# Designing a nanobody against a DUF1819 family protein

The target was a DUF1819 family protein from Synergistaceae.

Target sequence: MPKTDYSARMVSKPFWFIEFKKVMMLLDKSVNYDEIKRISLEENLFGVPKIYRAKEIYNTVSRRAKSLDRRTINLFCSTDLSSSKALALLAVMKTDRLFFEFMYEVYREKIILGDEILDESDINIYMKNKQSQSDKVASWEDCTIKKLVNSYFNFLSDSGFILREGKVNKITPPILANEVEQHLLGLGMKNYLQAITGAR

Starting nanobody, numbered sequentially along the chain: EVQLVESGGGVVQPGGSLRLSCVASRITYIIKTMAWYRQTPGNQRDWLATILRIGISFYADSVKGRFTVSRDNAKNTVYLQMNSLRPEDTALYYCRDQRRNYWGQGTLVTVSS

In silico complex, binder last:
């Protein structure tokens, strides 16, 4: 469970799976973070037109990668696409407390109850509950909350945790590769695994 | 300022292969981070592959295992070997100097019977 306070950073920080994967692959090849940063800024690893965007991407995806142990990095690079996207979302959950709690309290609960649809109202109710529990969340403007709701749908869709069909968002939890699931259990990451799979 | 010229496009049957070349000219330095993209009408350019100066390559999941990017630094040339081509690979293919954000004119690949 993340120890930091709540943040709205997901409003402006996308999932960035391709960029995250590039960083993870370099780490798997034993390239250190200083050299990955140099490649990102000086060689434009992420293919963006402006250096400030490259810096933003590097800072975000490297922070997510740093939340993961070495063996998880290696598994990410060797496993199937669905499991790799789940591990990328795990790194987001490890670095964003509000999003982790959403996954555990709302997304997981939907799976347990057999509810196949994630509505905008589900996230809005969650945000209102957090506003009542946290002065920090209560201080955010309505436009920030709306952007967070959209960001949650974008992260879930990009990771394959929902499937967008018109105006409907169907919950599609991944089936993890056995070796990925067993590794996460061995690390004592049960709450994160429950959030991903809907286990009790 | 670099000039990039793609070549090697053409018409090929499903399951066939093509090798694209991208020659960088008007420069006195070895090209660094290079990439391949493709574009279908009405859509954004899709990233396919990136190759670093040191030879490490990255691939989009849609082409991994079928496409291989390589480079010949002596000729300032980057290649895209495309195998097991499918009709959905039909597109205009671009190379890009990723560091300096220069693009070539593109070479057309058509996969059809």

All structures and outcomes here were computed by a model, and none was tested experimentally.

## CDR1, CDR2 and the target's Glu43

We began with T33H+T50G+L52G+S57Y, and in silico it looked like a major downgrade. The model could no longer place the nanobody with confidence. In CDR1, Thr33 had hydrogen-bonded to the backbone and side chain of the target's Glu43. In CDR2, Leu52 had rested against the target's Ile39, while Thr50 and Ser57 had only grazed the target. No single swap could be blamed, and the starting design remained the incumbent.

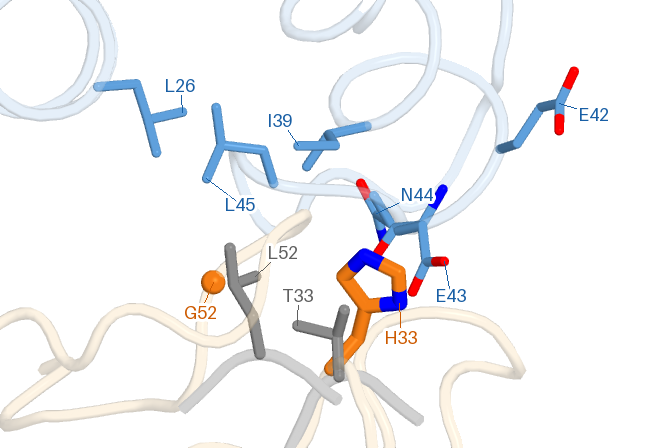
L52G and T33H are overlaid on the earlier pose near the target's Ile39 and Glu43, with old side chains gray, new ones orange and target residues blue. Here and below, any dashes link polar atoms that lie close in one sampled model; some don't hold up in repeat predictions, and the text doesn't count them.

T33H alone against the incumbent gave the incumbent a large predicted advantage. Again no reliable pose emerged. Threonine's small hydroxyl group suited close hydrogen bonding with the target's Glu43, and a histidine ring probably could not reproduce that geometry.

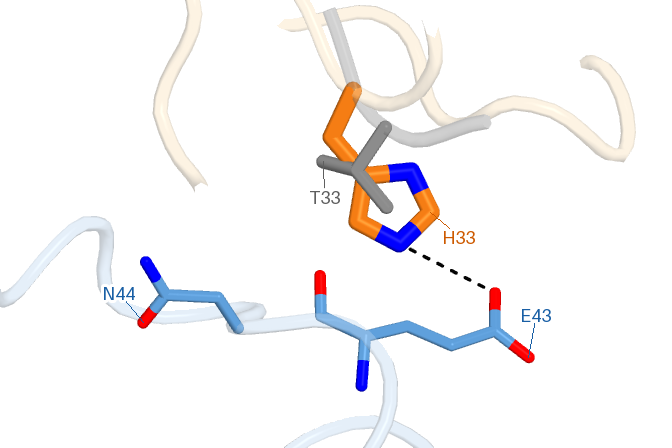
T33H is shown beside the target's Glu43 and Asn44.

Predicted affinity following K32R turned out higher. The CDR1 lysine had only brushed the target's Glu43, whereas arginine formed a salt bridge with it. Arginine's broad, charged tip pairs well with a carboxylate, which apparently outweighed its proximity to the target's positive Arg38. This design became the incumbent.

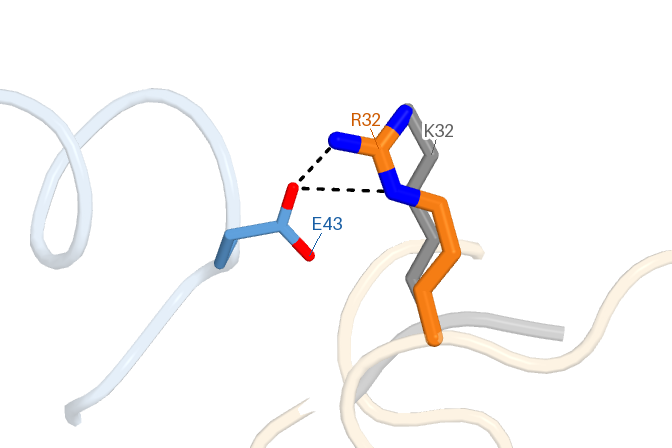
K32R is shown with the target's Glu43.

## The target's loop and its neighboring helices

The model said Q98F greatly weakened the interface. In CDR3, Gln98 had hydrogen-bonded to the backbone of the target's Asn44 and Leu45 and leaned on Gly47. Phenylalanine lay against Asn44 and Gly47, but of those bonds it kept only the one from its own backbone to Asn44. Elsewhere, the binder's Arg99 lost its bond to the target's Glu42, while new polar contacts formed with the target's Lys21, Lys22 and Glu43. That reshuffling suggested that the bulky ring had disturbed the fit.

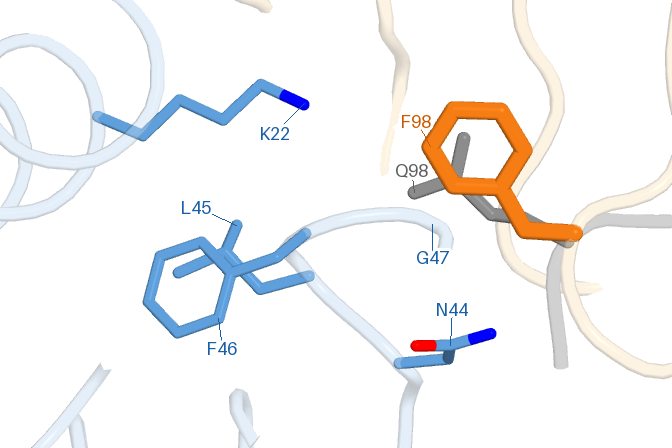
Q98F is shown along the target's loop from Asn44 to Gly47.

Checked in silico, L52Y looked like a severe downgrade. The binder's Leu52 had made a hydrophobic contact with the target's Ile39, and with tyrosine there was no dependable pose. The longer, rigid side chain may have been too large for the space.

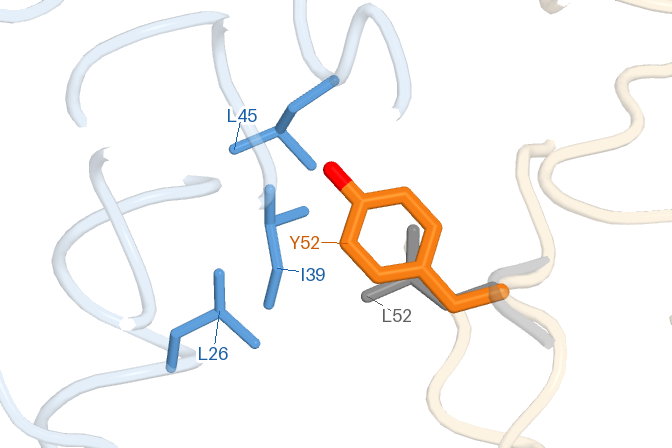
L52Y is overlaid on the earlier pose among the target's Leu26, Ile39 and Leu45.

Between S57W and the incumbent, the predicted advantage went to the incumbent. Serine and tryptophan at this CDR2 position both just skimmed the target's Met25. The added bulk bought no new contact, and the contacts did not explain the decline.

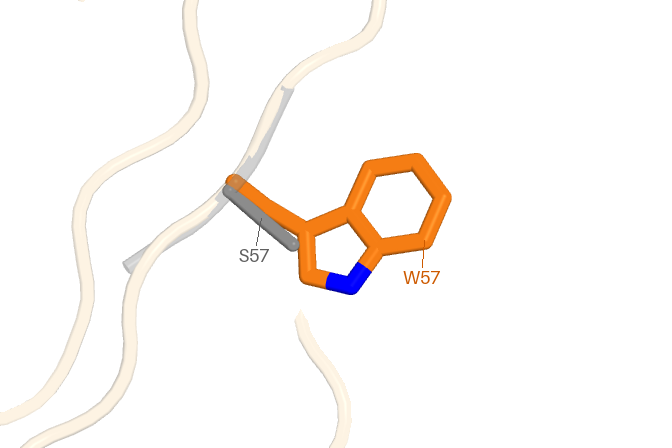
S57W is shown with no target residue close enough to be drawn.

Computed affinity following Y59D+R96Y+Q98M+R99H came out much lower. CDR2 position 59 stayed marginal, but CDR3 loosened its hold. Tyr96 lost arginine's contact with the target's Gly47, Met98 kept only its backbone bond to the target's Asn44, and His99 gave up arginine's bond to Glu42 and packing against Glu43 on the target. The combined losses may have mattered, though no swap was isolated.

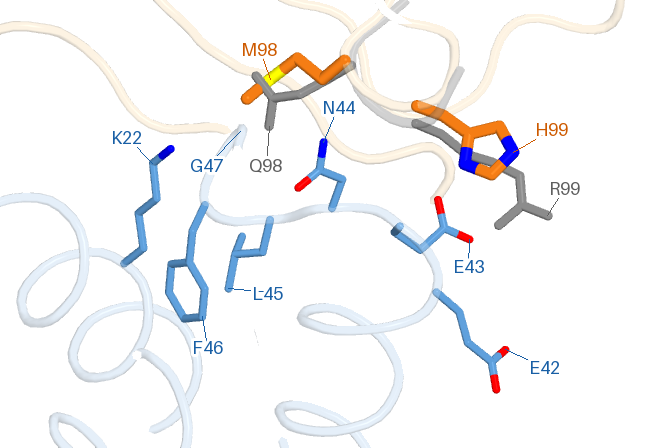
Q98M and R99H are shown along the target's stretch from Glu42 to Gly47.

According to the model, L52N badly weakened the interface. No convincing pose remained. Asparagine is close to leucine in size but polar, making it a poor partner for the target's Ile39. Together with the tyrosine result, this suggested that binder position 52 needed both moderate size and hydrophobic character.

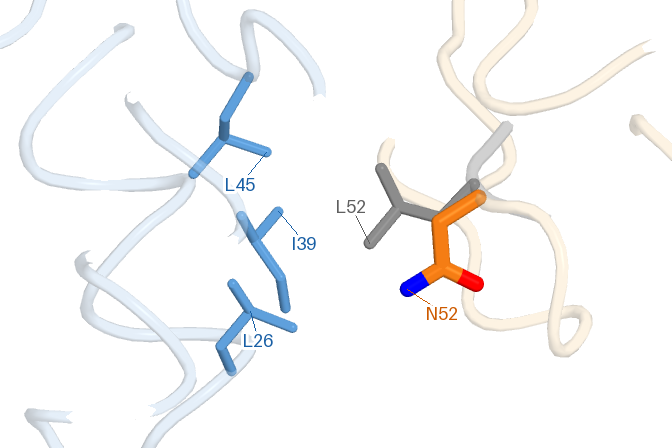
L52N is overlaid on the earlier pose near the target's Leu26, Ile39 and Leu45.

## CDR3 along Glu42 to Gly47 of the target

We checked R99V in silico, and it looked like an upgrade. Valine gave up arginine's hydrogen bond to the backbone of the target's Glu42 but still nestled against Glu43. The binder's Arg32 took over that bond and no longer sat near the target's Arg38. The binder's Leu52 also reached the target's Leu45, although Thr33 lost its bond to the side chain of the target's Glu43. A compact residue may have let its neighbors settle more favorably. This design became the incumbent, carrying K32R+R99V.

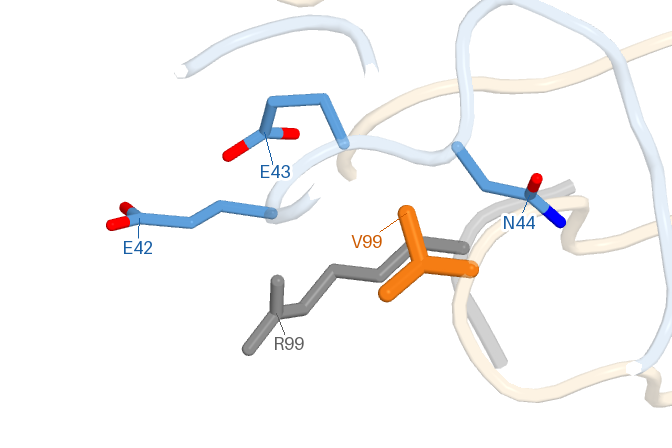
R99V is shown beside the target's Glu42, Glu43 and Asn44.

Q98E against the incumbent was a predicted tie. Glutamate kept the bond from its own backbone to the target's Asn44 and lay against that residue, but lost glutamine's bonds to the loop backbone. The binder's Arg96 also lost its bond to the target's Gly47. Those bonds therefore seemed dispensable, making phenylalanine's bulk the likelier problem earlier. The incumbent kept Gln98.

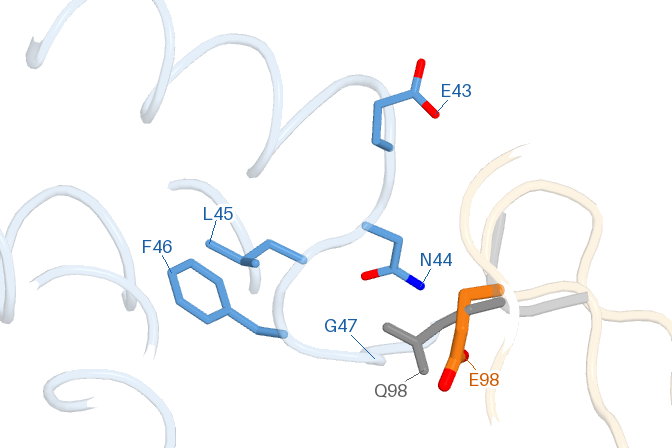
Q98E is shown against the target's Glu43 through Gly47.

Modelled affinity following V99L turned out lower. Leucine touched the target's Glu43 just as valine had, but the binder's Arg32 lost its bond to the backbone of the target's Glu42. That bond had also been absent with arginine at position 99, so longer side chains there may have hindered Arg32.

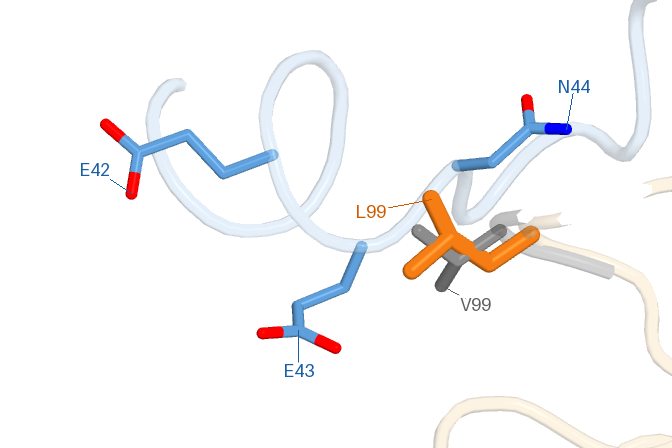
V99L is shown next to the target's Glu42, Glu43 and Asn44.

## Across the three CDRs

The model said R32E+T33N+I56S+F58W sharply weakened the interface. It found no trustworthy placement. In CDR1, the swaps replaced Arg32's salt bridge to the target's Glu43 with a like charge and altered the hydrogen-bonding Thr33. In CDR2, Ile56 had covered the target's Leu26 and Lys29, and Phe58 had lain across its Lys22, Met25, Leu26 and Leu45. Serine offered less hydrophobic surface and tryptophan needed more room. Any of these changes could have contributed.

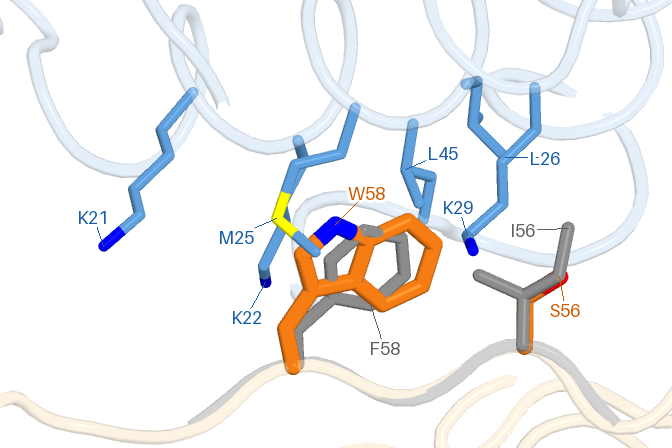
F58W and I56S are overlaid on the earlier pose near the target's Lys22, Met25, Leu26, Lys29 and Leu45.

Checked in silico, S57G looked like a wash. Glycine, like serine, made only glancing contact with the target's Met25. The serine side chain apparently contributed little, even though tryptophan had been unfavorable there. The incumbent kept Ser57.

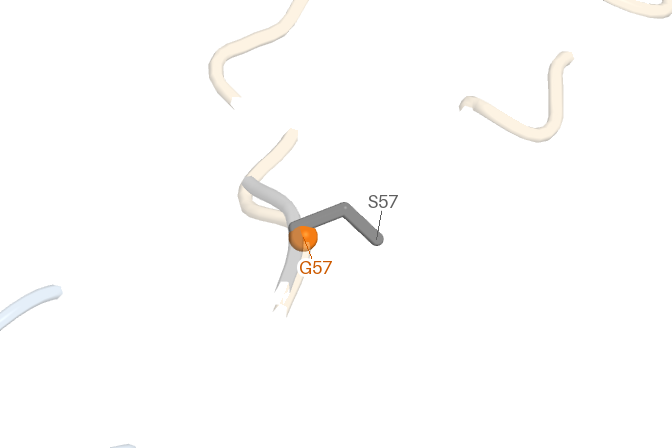
S57G is shown with no target residue within drawing range.

R96V versus the incumbent came out about even in predicted binding. Valine lost arginine's hydrogen bond to the backbone of the target's Gly47 and made no lasting contact of its own. The binder's Gln98 also let go of the target's Leu45. Once more, these bonds to the loop seemed optional, and the incumbent stood.

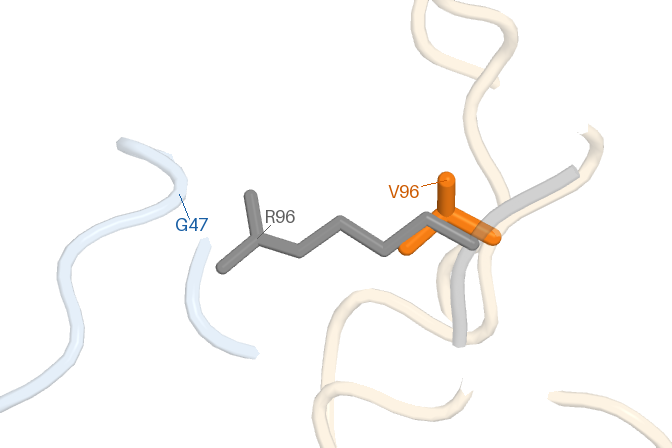
R96V is shown near the target's Gly47.

Predicted affinity following T28N+I31L+Y59H+Q98E turned out higher. Binder positions 28 and 31 in CDR1 and 59 in CDR2 made no persistent target contact before or after, and Glu98 kept only its backbone bond to the target's Asn44. The binder's Thr33 regained its bond to the side chain of the target's Glu43, while Leu52 lost touch with the target's Leu45. Q98E alone had been a tie, so the other swaps probably played a part, but the contacts did not reveal which. All four were carried forward.

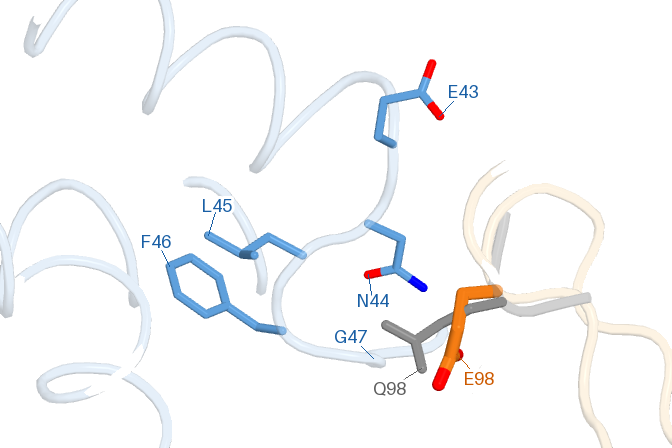
Q98E is shown beside the target's Glu43, Asn44, Leu45, Phe46 and Gly47.

## What this target wanted

The best design overall carried T28N+I31L+K32R+Y59H+Q98E+R99V. Its predicted binding was far better than that of the starting nanobody, and its interface was modelled with confidence.

Final sequence: EVQLVESGGGVVQPGGSLRLSCVASRINYILRTMAWYRQTPGNQRDWLATILRIGISFHADSVKGRFTVSRDNAKNTVYLQMNSLRPEDTALYYCRDEVRNYWGQGTLVTVSS

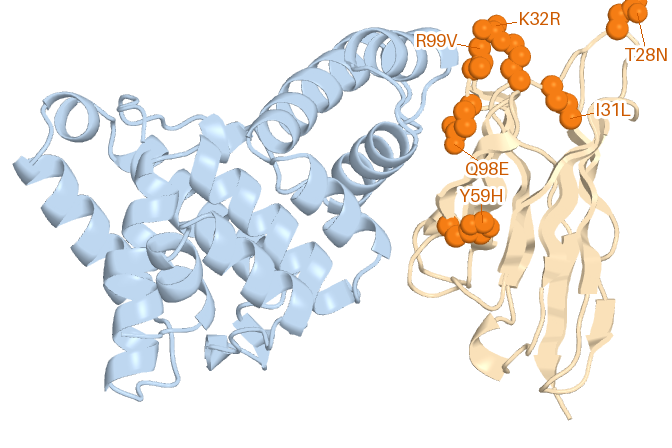
The final complex is shown with the target pale blue, the binder pale orange and side chains that differ from the start as orange spheres.

The predictions favored a binder that surrounded the target's Glu43, with arginine at position 32 for a salt bridge, threonine at 33 for hydrogen bonds and a compact valine at 99 for packing.

They also favored keeping the binder's Leu52 against the target's Ile39. The binder's Ile56 and Phe58 covered the neighboring patch around the target's Met25 and Leu26, though neither was changed alone. In the framework, Trp47 rested on the target's Ile18 and Lys22, and Asp61 formed a salt bridge with its Lys21, but neither was varied. Along the target's loop, binder position 98 accepted glutamine or glutamate while keeping its backbone bond to Asn44, and position 96 tolerated valine.

The swaps to avoid, according to the predictions, were histidine at binder position 33, tyrosine or asparagine at 52, large aromatic rings at 57 or 98, and leucine in place of valine at 99.